Mutations in a nanobody designed against a DUF2087 domain-containing protein

A loop tryptophan marked one edge of the binding site on the target, a DUF2087 domain-containing protein, beside a helical surface of mostly nonpolar residues interspersed with arginines. All structures and binding outcomes described here were estimated by computation, and none was measured.

Target sequence: MTEKPLTHKQALAAVIQALGGSWDTERAMLALRVAGYWPPDDEAAGKEARRNLRELADDGLIVRPESDQAVYRLA

Starting nanobody sequence: QGQLVESGGGLVQPGGSLRLSCADAGSTFSLSLLGWYRQAPGKERELVARIGINGNTEYADFVKGRFTISRDNAKSTLYLQMNSLKPEDTAMYYCAKDVLSFDGSSYDYWGQGTRVTVSA

Predicted structure:
Amino acid sequence: MTEKPLTHKQALAAVIQALGGSWDTERAMLALRVAGYWPPDDEAAGKEARRNLRELADDGLIVRPESDQAVYRLA
Amino acid sequence: QGQLVESGGGLVQPGGSLRLSCADAGSTFSLSLLGWYRQAPGKERELVARIGINGNTEYADFVKGRFTISRDNAKSTLYLQMNSLKPEDTAMYYCAKDVLSFDGSSYDYWGQGTRVTVSA
């Protein structure tokens, strides 16, 4: 039996809304760590962070002001 | 800013129980990774348990099954319920808070500790 935590997307969204500012992959990785995501390696952490940033952008919560940079902020 | 104050330590016999509390006077408790660490004299500080903002928990192998970490965001308080205590649990116990800043860094903030002594 496992207890299901909040999704990474939900946790990242909450932190972005609370803190604002600019969000790159590294900052999103730190936010997921604070949220409770503790994978064994940085590659997994980075992939998960990038995936969740893309999904939040697809949802319209965040945008990439410069399309050639992987940096997001609140829409 | 955050001020962490631990309490609940003391002297207890093997097999006994203690509940540690960590009160946070700061404004970032609900957005923080929280943890309990311990340090015995002459040894390095080691993680006991941590809890994320989504409620996920992790315990060091040596304490699984005996300790339970929890948080109460309404009271800005972190807890550690310690059961089945052993002499090797004797240490100073610290709470810690890890938050993000808008510049992409996180902070470590530590309490001053509460002493736990487990002896016959």

Numbering runs sequentially along each chain and follows no antibody scheme. In the starting nanobody, L31 of CDR1 lay against target A18, and L33 against target V34 and W38. CDR2 hydrogen-bonded to the target backbone from V34 to G36, while CDR3 reached the helical surface.

The first design, L100K, scored below the starting nanobody. The CDR3 leucine had nestled among target L19, W23, L30 and A31, whereas with lysine the model could not place the binder reliably. Burying a charge in this nonpolar patch was probably too costly, and the leucine was kept.

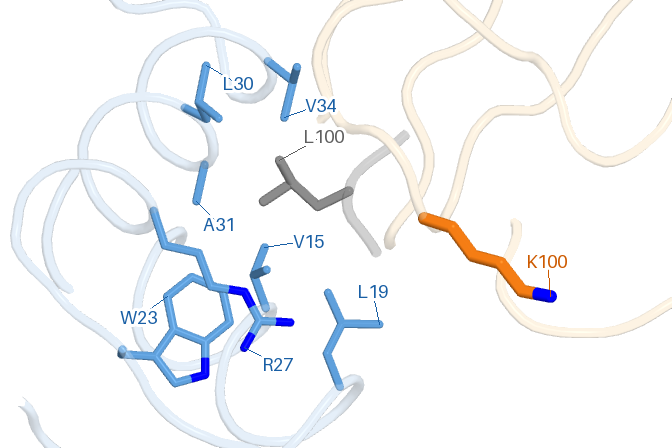
L100K, with the old side chain in gray, the new one in orange, and target residues including L19, W23, L30 and A31 in blue. Here and below, any dashes link polar atoms that lie close in one sampled model; some don't hold up in repeat predictions, and the text doesn't count them.

Combining R50W, D98W and F102E made the nanobody less likely to bind, by the model. Originally, R50 lay against target W38 and near the like charge of R33, D98 formed a salt bridge with that same arginine, and the F102 backbone hydrogen-bonded to target R27. No dependable arrangement emerged for the mutant. Losing the salt bridge may have mattered, but the mutations could not be judged separately.

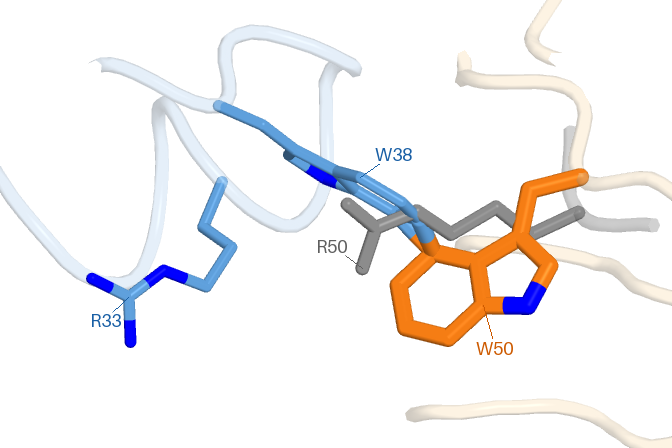
R50W beside target R33 and W38.

E58W scored about level with the starting design, which remained the best so far. Glutamate and tryptophan both rested on target W38, so a large aromatic ring at this CDR2 position brought no evident advantage.

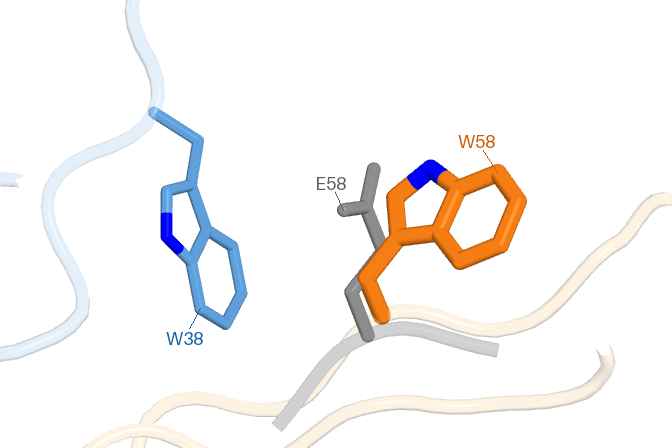
E58W beside target W38.

With S101G in CDR3, the nanobody scored far above the start and became the best design so far. Serine had only grazed target R27, whereas the glycine backbone hydrogen-bonded to it. Elsewhere, binder L33 gained contact with target R33, binder N56 with target W38, and binder F102 with target L19. Glycine permits backbone angles that other residues disfavor, which may have let the loop settle more closely.

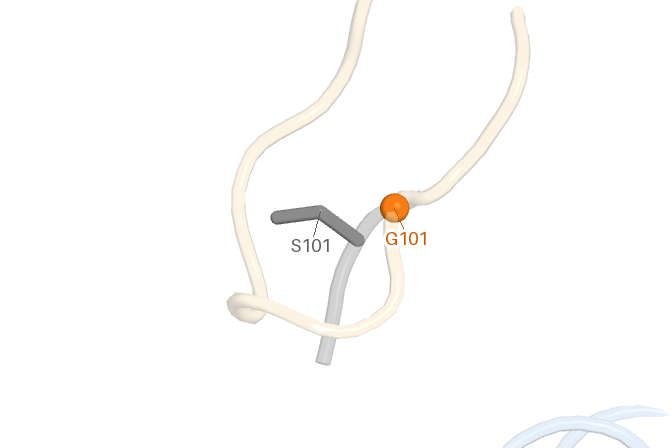
S101G in the nanobody.

N56R, made on this glycine-containing design, scored below it. The CDR2 asparagine had hydrogen-bonded to the backbone of target G36 and touched both G36 and W38. Arginine still touched G36 and reached target H8 with a hydrogen bond, but this apparently did not repay the lost backbone bond and tryptophan contact.

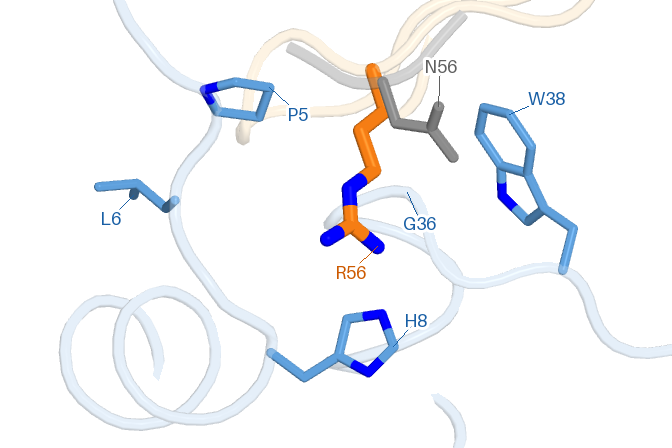
N56R with target P5, L6, H8, G36 and W38.

By the model, G55V was far less likely to bind than the best design so far. The CDR2 glycine had made no consistent target contact. Valine met target P5, while binder N56 lost its contact with target W38. A branched side chain may have strained the turn and displaced its neighbors.

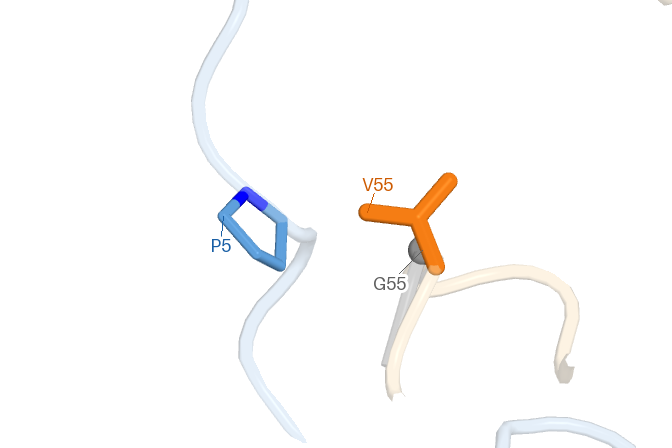
G55V beside target P5.

N54S left the predicted likelihood of binding essentially unchanged and was not retained on its own. Like asparagine, serine at this CDR2 position touched target L6 and hydrogen-bonded to the A35 backbone. It added a backbone bond with L6 but no longer packed against A35, and binder N56 lost contact with target W38. These changes seemed to cancel.

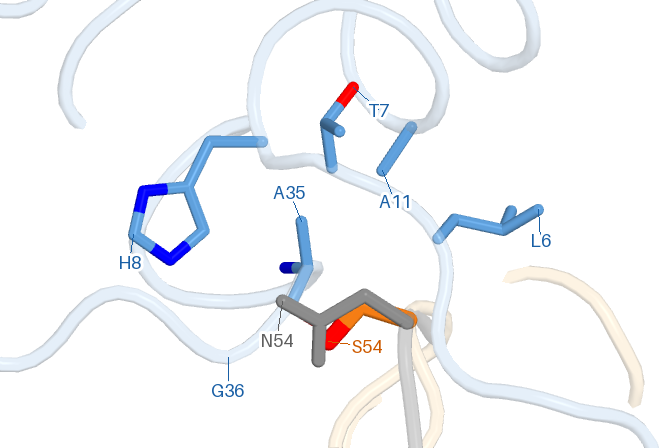
N54S with target L6, T7, H8, A11, A35 and G36.

Together, S32A, N54S and F102R scored above the best design so far, and all were carried forward. In CDR1, A32 only brushed target V34, as serine had. S54 repeated its earlier contacts, and binder N56 again lost target W38. In CDR3, R102 preserved the phenylalanine's contact with target L19 and hydrogen-bonded to the A18 and L19 backbone, while the bond to target R27 was not seen. Arginine is well suited to donating hydrogen bonds to backbone carbonyls, although this design did not isolate the source of the gain.

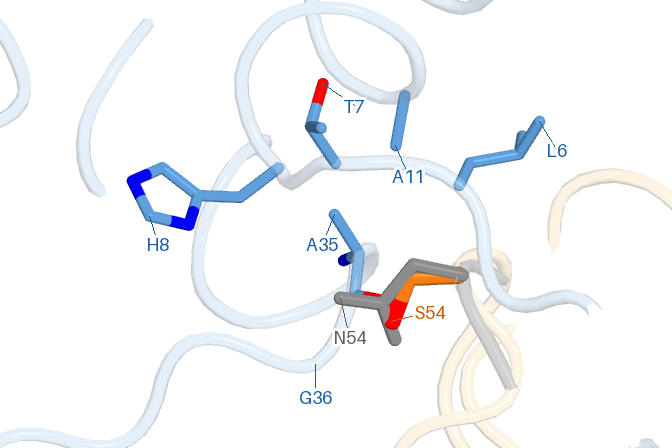
N54S, one of the combined mutations, with target residues including L6, A35 and G36.

The CDR3 mutation D98E scored about the same as this new best design and was set aside. Both acids formed a salt bridge with target R33. The longer glutamate also touched target V34, as binder L100 now did, without clear benefit. The charge appeared to matter more than the side chain's length.

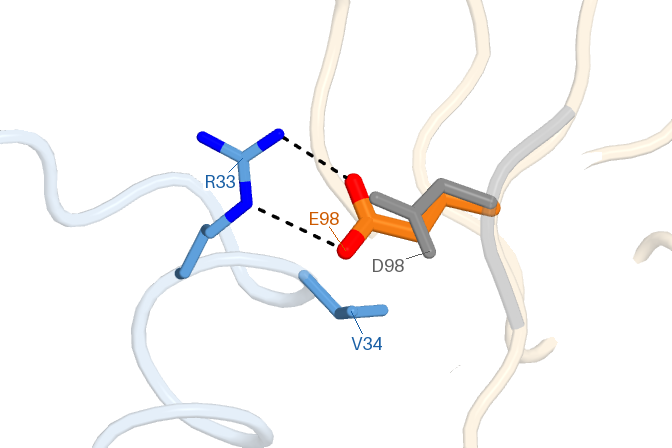
D98E beside target R33 and V34.

G52S in CDR2 scored far below the best design so far. Glycine had skimmed target V34, A35, G36 and W38. Serine pressed against A35 and W38 and hydrogen-bonded to the A35 backbone, but binder I53 and S54 lost their own backbone bonds to A35, and binder N56 lost contact with target G36. Even a small side chain seemed to wedge the two backbones apart.

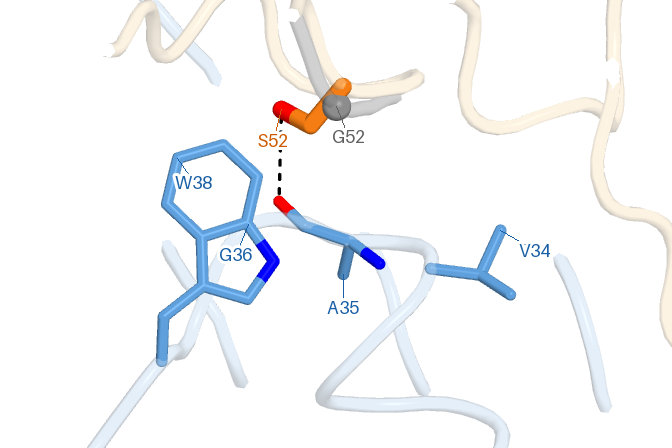
G52S with target V34, A35, G36 and W38.

The model rated R102G less likely to bind than the best design so far. The arginine's hydrogen bonds to the target A18 and L19 backbone disappeared, along with its packing against L19, leaving only a glancing contact with target R27. This suggested that the arginine side chain contributed, without establishing that it outperformed the original phenylalanine.

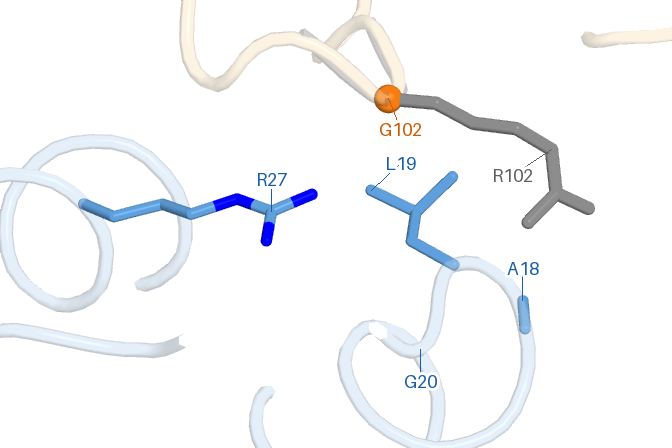
R102G with target A18, L19, G20 and R27.

I51V scored on a par with the best design so far, and isoleucine stayed. Either side chain at this CDR2 position scarcely reached target W38, so removing a carbon probably changed little at the interface.

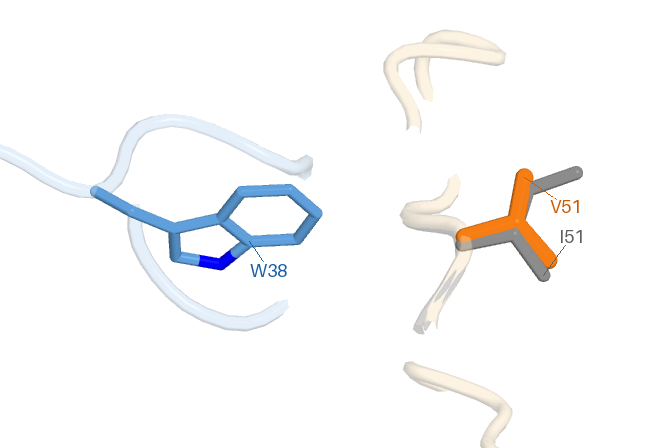
I51V beside target W38.

A design carrying T57Y, E58Y and R102W was far less likely to bind, by the model. Beforehand, T57 had lightly touched target W38, E58 had rested on it, and R102 had bonded to the target A18 and L19 backbone. With aromatics at all these positions, the complex could not be predicted with confidence. Added bulk or lost hydrogen bonds could have been responsible, but no single mutation could be blamed.

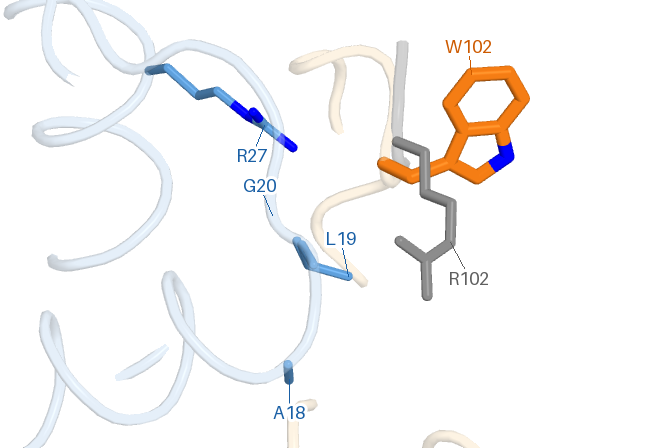
R102W with target A18, L19, G20 and R27.

G101K scored below the best design so far. The backbone hydrogen bond to target R27 survived, but neighboring binder L100 lost contact with target W23. Because both serine and lysine fared worse than glycine, this position seemed to act through the shape of CDR3, beyond that bond alone.

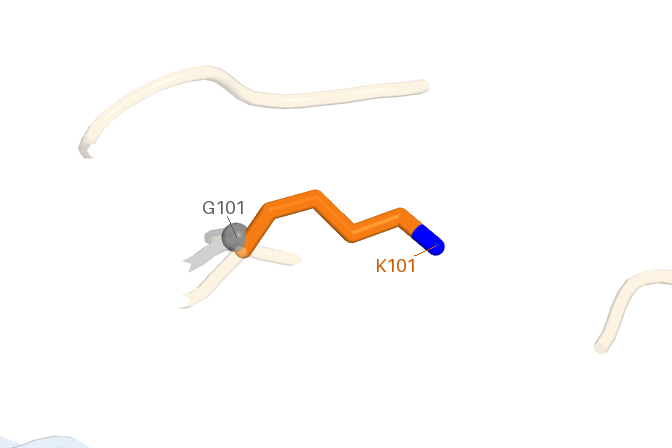
G101K in the nanobody.

I53F made the nanobody more likely to bind, by the model, and was carried forward. Isoleucine had lain against target V34 and A35 and shared backbone hydrogen bonds with them. Phenylalanine kept all of this and extended to target L6, A11 and V15, while binder S54 gained packing against A35. The ring probably filled a nonpolar recess that the smaller CDR2 side chain had left partly empty.

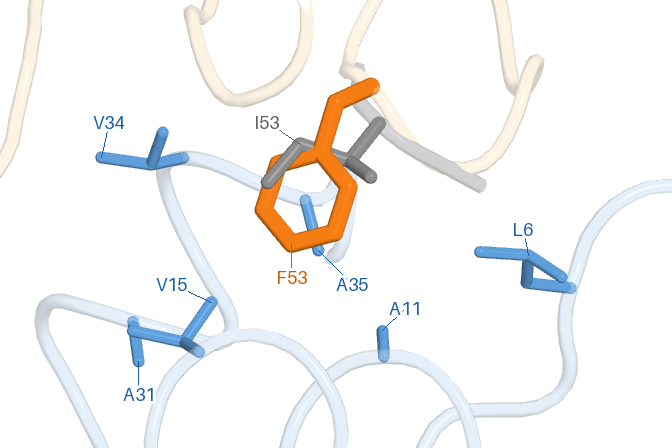
I53F with target L6, A11, V15, A31, V34 and A35.

S106V scored much like the phenylalanine-containing design and was not kept. The CDR3 serine had no persistent target contact, whereas valine touched target L30. The contacts did not explain why this added packing brought no gain.

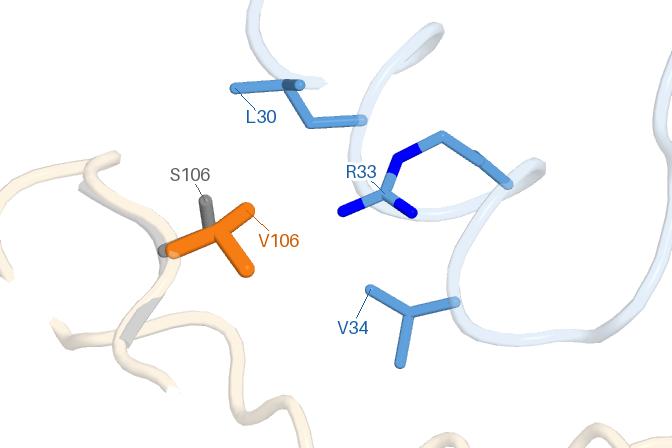
S106V with target L30, R33 and V34.

The best design overall carried S32A, I53F, N54S, S101G and F102R. It scored far above the starting nanobody, and its interface was predicted with confidence.

Final nanobody sequence: QGQLVESGGGLVQPGGSLRLSCADAGSTFSLALLGWYRQAPGKERELVARIGFSGNTEYADFVKGRFTISRDNAKSTLYLQMNSLKPEDTAMYYCAKDVLGRDGSSYDYWGQGTRVTVSA

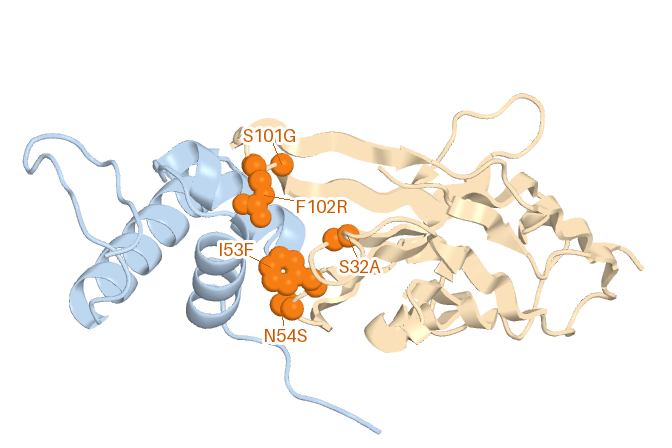
The whole final complex, with the target in pale blue, the binder in pale orange and side chains that differ from the start as orange spheres.

Against this target, the predictions favored a binder with hydrophobic anchors in both CDR2 and CDR3: phenylalanine at 53 against target L6, A11, V15, V34 and A35, and leucine at 100 among target L19, W23, L30 and A31. Around these, the best-scoring designs had an acid of either length at binder position 98 facing target R33, arginine at 102 reaching the target A18 and L19 backbone, and a small polar residue at 54, with CDR2 bonded closely to the target backbone. Glycine was favored at binder positions 52, 55 and 101, probably for close approach and loop shape. The predictions disfavored side chains at those glycines, lysine at 100, arginine at 56, glycine at 102 and both combinations that introduced several aromatics at once. New contacts offered no predicted advantage when they came at the expense of the backbone hydrogen bonds between CDR2 and the target.